Stepwise computational redesign of a minibinder against the Spx protein

The target is the transcriptional regulator Spx from the Bacillus cereus group, a protein that controls gene expression through its contact with RNA polymerase. The starting design is a 69-residue minibinder that sits on Spx with its second and fourth helices and the loop just before helix 2. No binding was measured at any point: the structures, and the effects ascribed to each substitution, are all predictions.

Target sequence, Spx: MINLYIKSSCQSSRKTVHFFNQNGIEYNVTKLQKDGISKTDLKKILFHTENGISDILTKNCFKDVEHMSTEEFYDFIVDNPTALRTPIILQASKLIVGFNEDEIRTFLPRRIKKIAIKRVLQLCV
Starting design: MIEELVNKFLSSIDFISFFSALKEAKKLSKESAEEVLEEALSRLEKSGAADKFEFEIEFLKKELEKLRA

Computed backbone of the complex, before any changes:
């Protein structure tokens, strides 16, 4: 199951929702300003980042957190969930932050019997 | 030096310092990075504060698995 974390004011979040809906991709959505985010979800997201906090935190918040311990950071984000960059897309161990068309296409279902032939034709187009 | 980088991991009290040390370690050769991460993990697990660094310990274990694969 795909878990999608968004902000309503975020263009990239809207692009991601549109992409998933257009392609019939099933997902759970968390609207950060309305729903907040749990420490459990935050810990899972952070664990799957490549570069940690810098992958998920808006740049204008870096000074606010630069001396925080792990628990202080979790408390800060729970209290200020809009400090997260959006969209955040998590499925099992696959994490994508932001709208990147190449990365987000990896969520498209693969119909091996049909898609293999179409994939070759698309490379030729 | 490897020992200097291991000491950076052990002296990391905040998340930004931890990930900065990790980024520096990843610039090394695969073998040197593995050695640094293994030693840092071993010292963190044996420290009297291992429960305070639970996330960092598990993150290092994950990064080691990536290097060994």
């Amino acid at each position: 199951m795909i878990n999608l974390y968004i902000k309503s004011s975020c263009q990239s979040s809207r692009k991601t929702v549109h992409f998933f809906n257009q392609n019939g991709i099933e997902y759970n959505v968390t609207k950060l300003q309305k729903d907040g985010i749990s420490k459990t979800d935050l810990k899972k997201i952070l664990f799957h980042t490549e570069n940690g906090i810098s992958d998920i935190l808006t740049k204008n918040c870096f000074k606010d957190v630069e001396h925080m311990s792990t628990e202080e950071f979790y408390d800060f984000i729970v209290d200020n969930p809009t400090a997260l960059r959006t969209p955040i897309i998590l499925q099992a161990s696959k994490l994508i932050v932001g709208f990147n068309e190449d990365e987000i296409r990896t969520f498209l279902p693969r119909r091996i019997k049909k898609i293999a032939i179409k994939r070759v034709l698309q490379l030729c187009v | 030096m490897i020992e200097e980088l291991v000491n950076k991991f052990l002296s990391s009290i905040d998340f930004i310092s931890f990930f900065s040390a990790l980024k520096e370690a990843k610039k090394l050769s695969k073998e040197s990075a593995e050695e640094v991460l293994e030693e840092a993990l071993s010292r963190l697990e044996k420290s009297g504060a291992a429960d305070k660094f639970e996330f960092e310990i598990e993150f290092l274990k994950k990064e080691l698995e990536k290097l060994r694969a």

In the modelled complex, the binder covers a mostly greasy patch of Spx. This patch is built from target helix residues L46, F47, I53, F62, F73 and Y74, and is bordered by two target loops, one around T49 to G52 and the other around E66 to S69. From binder helix 2, F15 reached furthest into the patch, touching target L46, I53, T70 and F73, while its backbone hydrogen-bonded to the backbone of target M68. On the same helix, binder I16 lay against target V65 and E66, and binder F19 against target N51 and G52. In the loop before it, binder D14 rested on target H67. Helix 4 supplied the other half: binder F55 met target L46 and F47, binder F59 met target F47, and the side chain of binder E56 hydrogen-bonded to target T70. Binder K62 lay along target F47 and hydrogen-bonded through its side chain to the backbone of target F47 and T49.

Step 1. The substitution was E to R at position 65, near the end of binder helix 4. It was predicted to be harmless, with no real change in binding, and the parent was kept. Neither the glutamate nor the arginine held a lasting contact with Spx. Reversing a charge probably mattered little here because the side chain has no partner on the target.

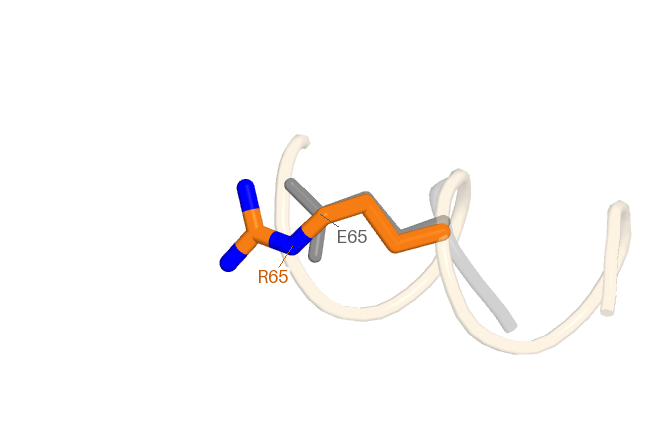
Close-up of E65R, with the old side chain in gray and the new one in orange; no residue of the target, which would be blue, is close enough to be drawn. Here and below, any dashes link polar atoms that lie close in one sampled model; the text follows the consensus of the predictions, so the two can differ.

Step 2. E to Q at position 58, also on binder helix 4, was the only substitution. Predicted binding was essentially unchanged, so the parent stayed in place. Residue 58 made only marginal contact with target F47, both before and after. The loss of the negative charge was presumably tolerated because so little of this side chain's role lies at the interface.

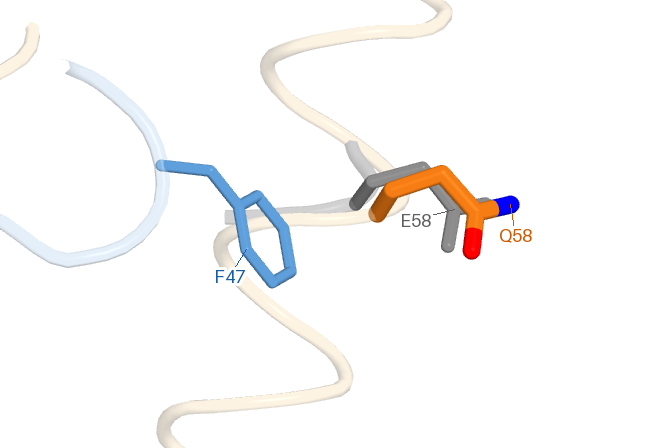
Close-up of E58Q beside target F47.

Step 3. Three substitutions were made together: F to H at position 19, F to W at position 59 and K to I at position 62. The set was predicted to weaken binding, and the parent was retained. In the parent, binder F19 lay on target N51 and G52, F59 on target F47, and K62 both covered target F47 and hydrogen-bonded to the backbone of F47 and T49. The model gave no trustworthy placement for the variant, so its new contacts cannot be read. One likely cost is that isoleucine cannot make the side-chain hydrogen bonds that K62 made, though the three changes cannot be separated.

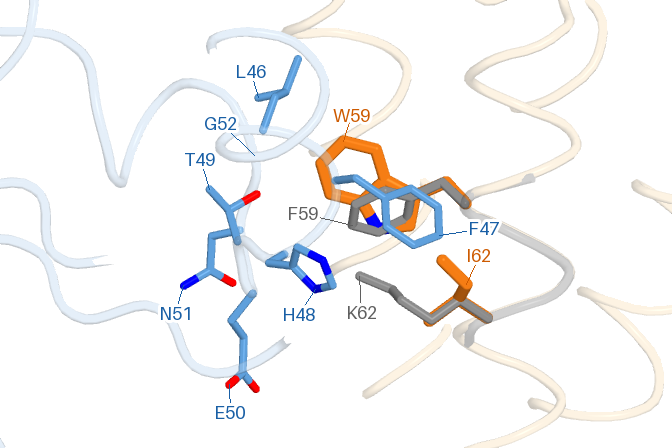
Close-up of F59W and K62I, laid onto the earlier design's pose, with target residues L46, F47, H48, T49, E50, N51 and G52.

Step 4. Here K to R at position 26, on helix 2, was paired with F to H at position 59, on helix 4. The pair was predicted to destabilize the complex and was not carried forward. Binder K26 had only grazed target E50, whereas F59 lay squarely on target F47. The variant's pose was too uncertain to show what replaced these contacts. Arginine keeps the positive charge of lysine, so the more polar histidine facing a greasy phenylalanine is the likelier problem, but the pair was not split.

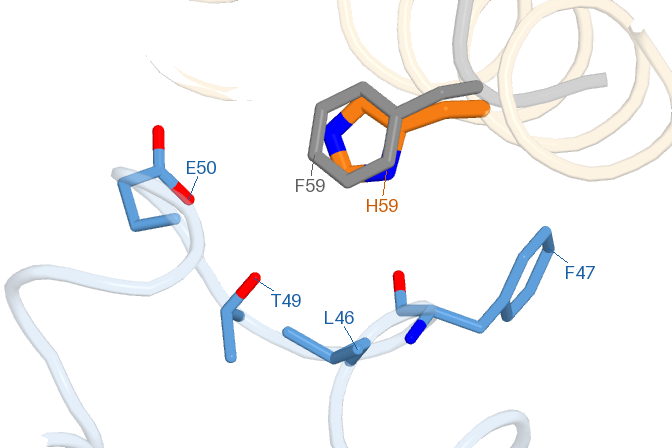
Close-up of F59H with target residues L46, F47, T49 and E50.

Step 5. F to Y at position 15, on helix 2, was combined with F to H at position 59. The double variant was predicted to bind worse, and the parent remained. Binder F15 had filled the space among target L46, I53, T70 and F73, with its backbone bonded to that of target M68, while F59 had covered target F47. No dependable pose emerged for the variant. Both substitutions bring polar groups to places where a plain ring had met mainly greasy target residues, which may explain the loss, although either one could have been responsible.

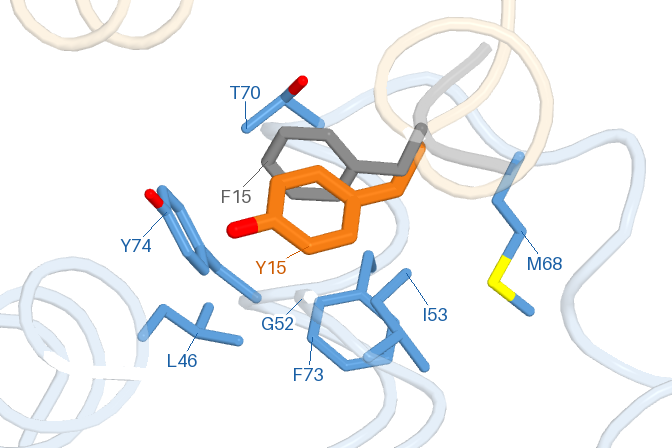
Close-up of F15Y with target residues L46, G52, I53, M68, T70, F73 and Y74.

Step 6. This step joined K to P at position 26 with F to Y at position 55 and F to Y at position 59. Together they were predicted to be harmful, and the parent was kept. Binder F55 had touched target L46 and F47, F59 had touched target F47, and K26 had only brushed target E50. The variant could not be placed with confidence. Proline fits poorly within a helix, so the change at position 26 may have disturbed helix 2 itself; the result therefore says little about either tyrosine.

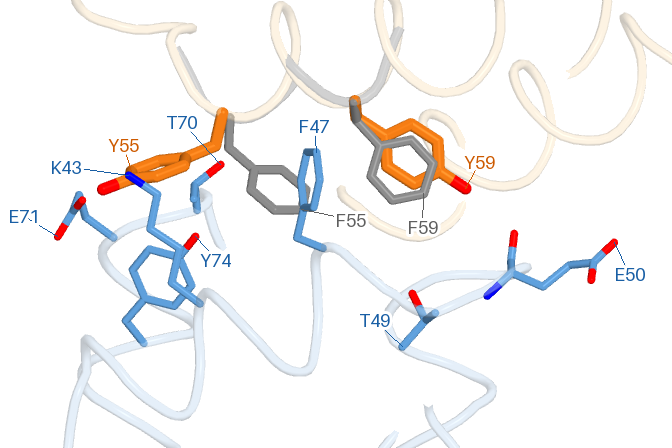
Close-up of F55Y and F59Y, laid onto the earlier design's pose, with target residues K43, F47, T49, E50, T70, E71 and Y74.

Step 7. Three phenylalanines were replaced at once: F to M at position 15, F to T at position 19 and F to M at position 59. Predicted binding was weaker, and the parent stood. The parent's rings had lain against target L46, I53, T70 and F73 from position 15, target N51 and G52 from position 19, and target F47 from position 59. What the replacements touched is unknown, because the predicted pose was unreliable. Removing three aromatic rings from one interface probably cost a good deal of packing, but the share of each position is not known.

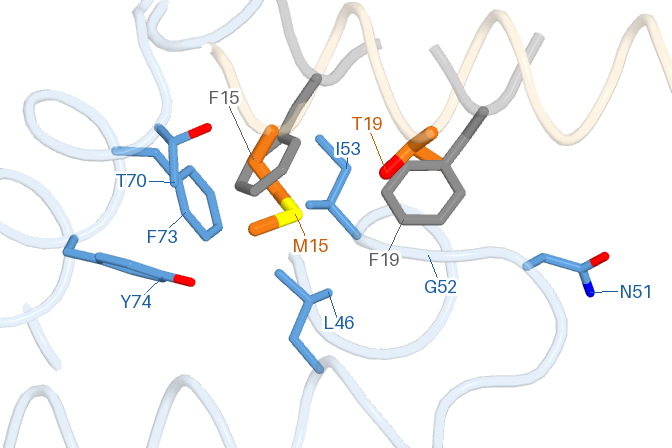
Close-up of F15M and F19T with target residues L46, N51, G52, I53, T70, F73 and Y74.

Step 8. The substitutions were D to S at position 14, F to S at position 15 and F to I at position 55. This combination was predicted to bind more weakly, leaving the parent unchanged. Binder D14 had rested on target H67, F15 on the greasy cluster of target L46, I53 and F73 together with T70, and F55 on target L46 and F47. The model was again unsure of the variant's position. Serine is too small and polar to replace the packing of F15, which is a reasonable suspect, though not an isolated one.

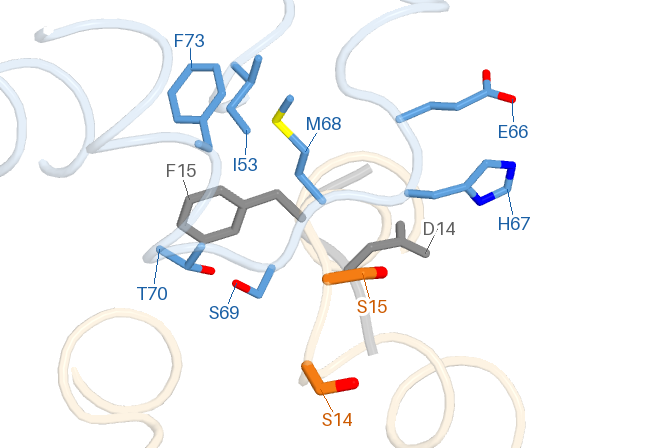
Close-up of F15S and D14S with target residues I53, E66, H67, M68, S69, T70 and F73.

Step 9. I to D at position 16, on helix 2, was joined by E to K at position 58 and K to E at position 62, both on helix 4. The trio was predicted to destabilize the complex, and it was dropped. Binder I16 had lain against target V65 and E66, E58 had barely met target F47, and K62 had held the backbone of target F47 and T49. The variant lacked a pose firm enough to interpret. An aspartate at position 16 would bring a negative charge near target E66, also negative, and that repulsion may have contributed.

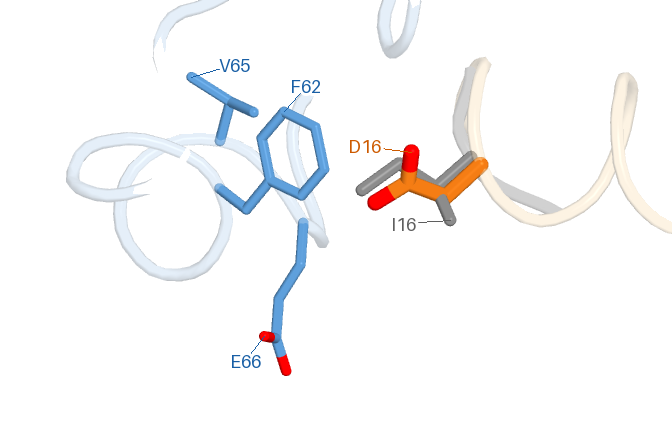
Close-up of I16D, laid onto the earlier design's pose, with target residues F62, V65 and E66.

Step 10. F to A at position 15 was made alone. It was predicted to be harmless, and the parent was not replaced. Alanine kept contact with target I53 but gave up target L46, T70 and F73. The backbone hydrogen bond from position 15 to target M68 survived, and binder F19 gained contact with target L46. That bond and the shift of F19 may have offset the lost ring, at least in this version of the design.

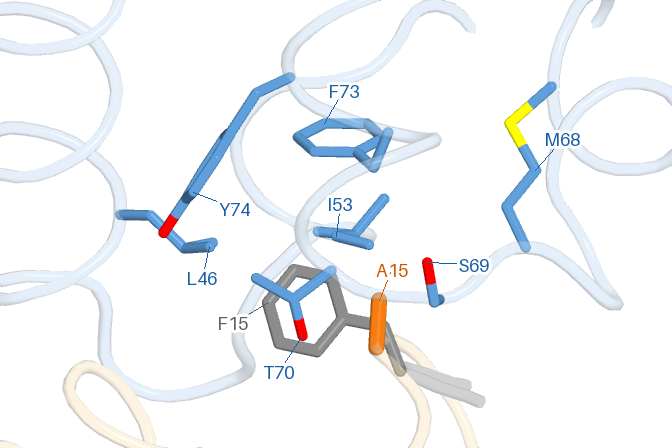
Close-up of F15A with target residues L46, I53, M68, S69, T70, F73 and Y74.

Step 11. Two neighbours on helix 4 were changed, F to R at position 55 and E to Q at position 56. The pair was predicted to weaken binding, and the parent was kept. Binder F55 had been pressed against target L46 and F47, and E56 had hydrogen-bonded to target T70. The variant's placement was not reliable. A charged arginine is poorly suited to the greasy neighbours of F55, which may account for the loss, but this step alone cannot clear or blame the glutamine.

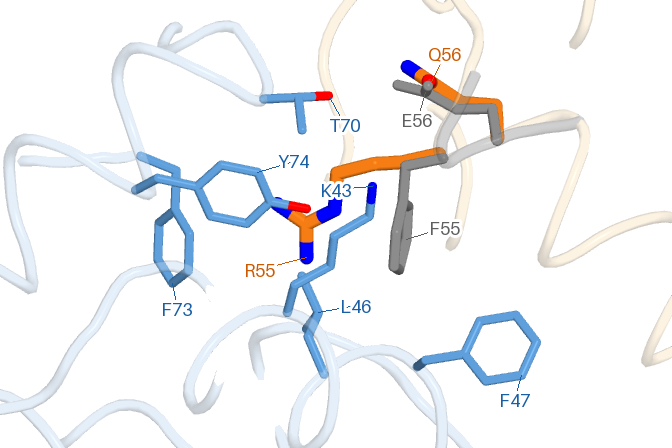
Close-up of F55R and E56Q, laid onto the earlier design's pose, with target residues K43, L46, F47, T70, F73 and Y74.

Step 12. D to T at position 14, in the loop before helix 2, was combined with E to Q at position 58 and F to Y at position 59. The set was predicted to strengthen binding and became the new parent. Threonine 14 still rested on target H67, and Q58 still made only slight contact with target F47. Tyrosine 59 stayed on target F47 and added a side-chain hydrogen bond to the backbone of target T49. That extra bond is a plausible source of the gain. E58Q had been neutral alone, but the effects of D14T and F59Y were not separated.

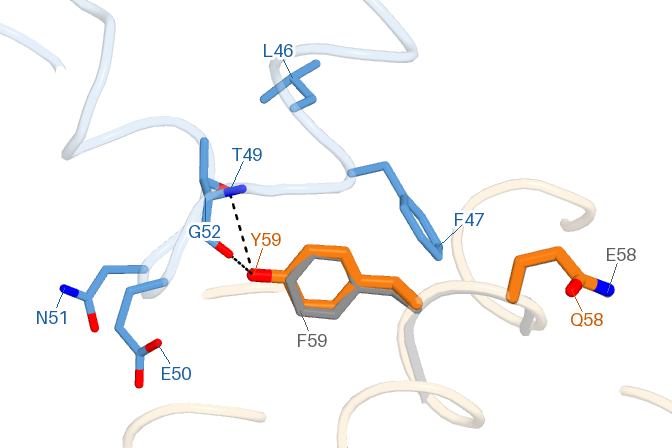
Close-up of F59Y and E58Q with target residues L46, F47, T49, E50, N51 and G52.

Step 13. E to Q at position 56 was made alone on this parent. It was predicted to bind much more tightly and was carried forward. The hydrogen bond from position 56 to target T70 faded to a slight contact, so the gain did not come from a better bond there. Elsewhere, binder I13 now touched target S69 and bonded backbone to backbone with target T70, while the backbone bond between F15 and target M68 was lost. Binder I16 moved from target V65 to I53, and F19 left I53. Removing the negative charge may have allowed this resettling, but the contacts do not fully explain so large an effect.

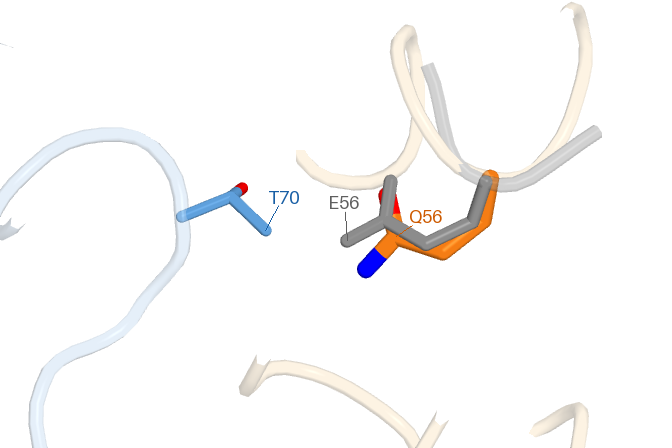
Close-up of E56Q beside target T70.

Step 14. I to V at position 13, in the loop before helix 2, was the single substitution. Predicted binding held steady, and the parent was retained. The smaller valine lost contact with target S69 but kept the backbone hydrogen bond to target T70. The bond belongs to the backbone, so a change of side chain could leave it intact, and the contact with S69 appears dispensable.

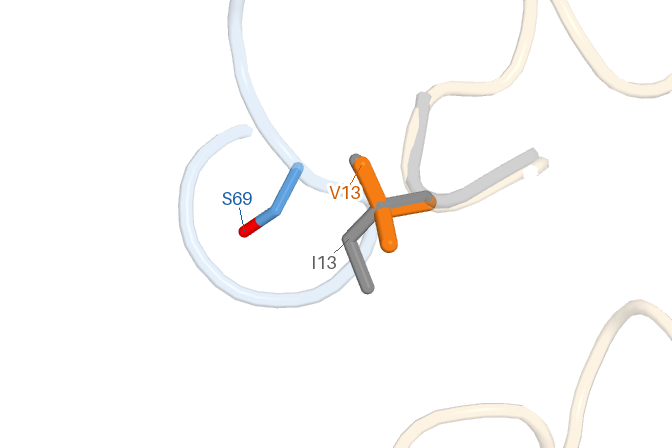
Close-up of I13V beside target S69.

Step 15. F to I at position 15 was paired with K to R at position 52, at the start of helix 4. The pair was predicted to bind far worse, and the parent stayed. Isoleucine 15 still met target I53, T70 and F73 and regained the backbone bond to target M68, but it lost target L46 and Y74. Position 52 lost its faint contact with target T70. Binder I13 lost both its contact with target S69 and its backbone bond to T70, and I16 left target F62. New contacts from I16 to target V65, F19 to L46 and F55 to T70 did not make up for this. Isoleucine has no aromatic ring to fill the space F15 had occupied, which probably contributed.

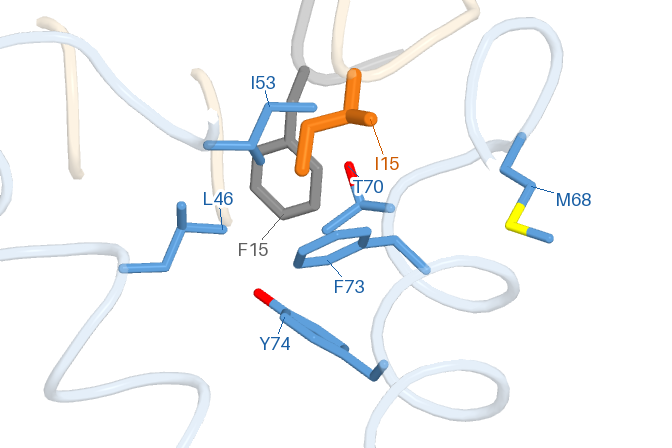
Close-up of F15I with target residues L46, I53, M68, T70, F73 and Y74.

Step 16. F to Y at position 19 and K to F at position 62 were introduced together. They were predicted to be strongly harmful, and the parent was kept. Tyrosine 19 gained a hydrogen bond to target T49 and stayed on target N51 and G52, but left E50. Phenylalanine 62 still covered target F47, yet lost the side-chain hydrogen bond to that residue's backbone, a bond phenylalanine cannot make. Binder I16 also lost target I53, and Y59 lost its bond to the backbone of T49. The loss of two polar anchors on helix 4 probably outweighed the one gained by Y19.

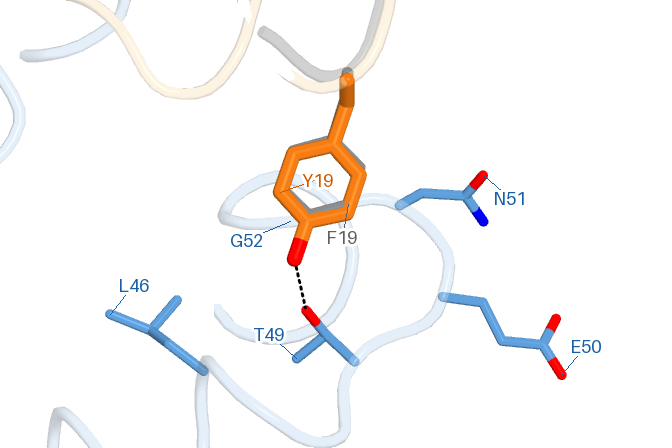
Close-up of F19Y with target residues L46, T49, E50, N51 and G52.

Step 17. The substitutions were T to F at position 14, I to L at position 16 and Y to M at position 59. The trio was predicted to weaken binding severely and was not carried forward. Phenylalanine 14 kept target H67 but lost M68, leucine 16 lost target F62, and methionine 59 stayed on target F47 without the hydrogen bond to the backbone of T49. Binder I13 lost target S69 and its backbone bond to T70, and F19 lost E50. Gains included a backbone bond from F15 to target M68, contact between F19 and target I53, and a hydrogen bond from Q56 to target T70. Methionine cannot supply the hydrogen bond of Y59, which is one likely part of the loss.

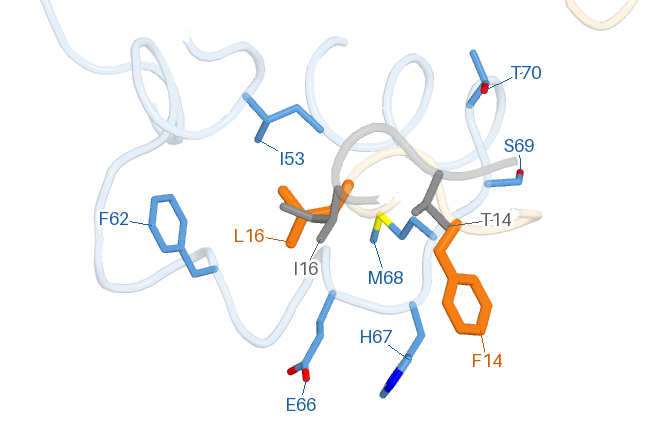
Close-up of T14F and I16L with target residues I53, F62, E66, H67, M68, S69 and T70.

Step 18. I to K at position 13 was combined with I to V at position 16. The pair was predicted to stabilize the complex and became the new parent. Lysine 13 gave up contact with target S69 but kept its backbone bond to target T70. Valine 16 touched the same target residues as isoleucine had: I53, F62 and E66. The smaller greasy side chain evidently still suits that spot in the model, but the contacts do not show where the improvement came from.

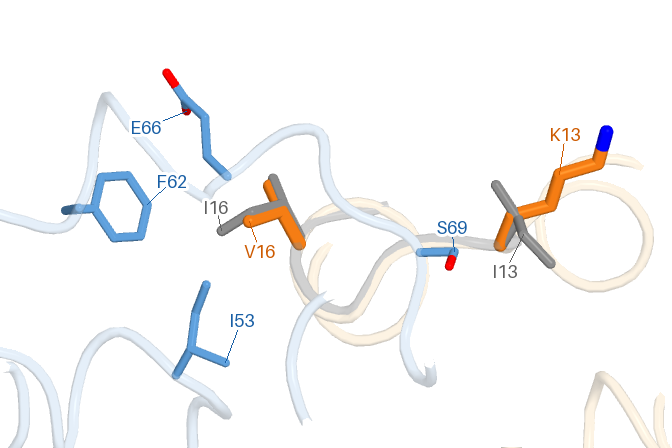
Close-up of I16V and I13K with target residues I53, F62, E66 and S69.

Step 19. Q to Y at position 56 was made alone. It was predicted to bind worse, and the parent was retained. Tyrosine gained firmer contact with target T70, but binder F19 lost target E50 and binder E54 lost its salt bridge with target K43. E54 also moved away from the like-charged target E71, which should have helped. The bulkier ring may have shifted its surroundings, at the expense of the salt bridge.

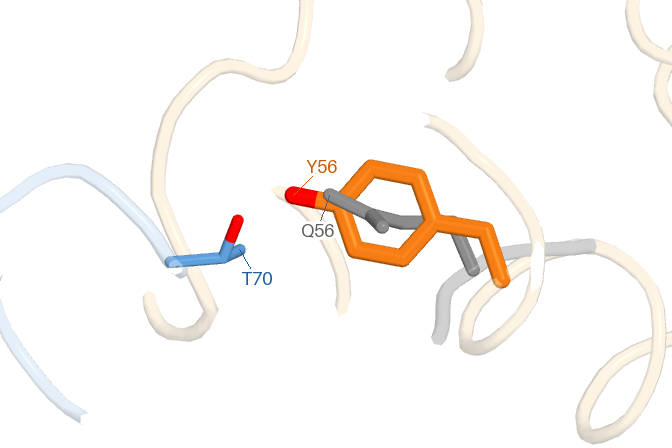
Close-up of Q56Y beside target T70.

The parent from step 18 was therefore the best design overall, and was predicted to bind far better than the starting design. It differs from the start by I13K, D14T, I16V, E56Q, E58Q and F59Y.

Final design: MIEELVNKFLSSKTFVSFFSALKEAKKLSKESAEEVLEEALSRLEKSGAADKFEFQIQYLKKELEKLRA

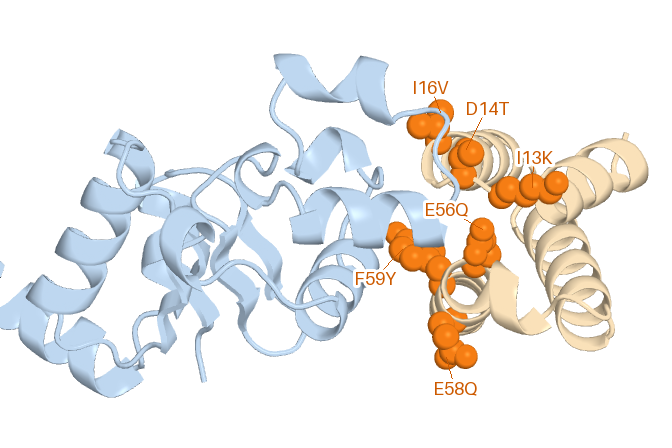
The whole final complex, with the target in pale blue, the binder in pale orange and the side chains that differ from the start as orange spheres.

What this target wants from a binder

The predictions favor a greasy core with a few well-placed polar anchors. In the final model, binder F15 and V16 on helix 2 and F55 and Y59 on helix 4 cover the target patch formed by L46, F47, I53, F62, F73 and Y74. Position 16 accepted valine or isoleucine; aspartate and leucine appeared only in losing combinations. At position 55, every replacement for phenylalanine came in a losing set, so keeping it is the cautious choice. Position 15 is less clear: alanine alone was harmless in the starting design, yet isoleucine, paired with K52R, accompanied a large loss later.

Position 59 is best served by an aromatic ring that can also hydrogen-bond. Tyrosine did both in the improved designs, though it also appeared in a losing set alongside a helix-disrupting proline. Position 62 favors lysine, which covers target F47 and bonds to its backbone; isoleucine, glutamate and phenylalanine all came with losses, never alone. Phenylalanine at position 19 likewise survived every challenge, but always in mixed sets.

Position 56 gives the clearest lesson. In the improved design, glutamine was strongly preferred to glutamate, and tyrosine was worse than glutamine. In the loop, the backbone bond from position 13 to target T70 seems worth preserving, while the side chain there can vary. Threonine suits position 14 in the final model. The predictions advise against placing negative charge near target E66, putting charged or strongly polar groups against the greasy patch, and giving up the salt bridge between binder E54 and target K43.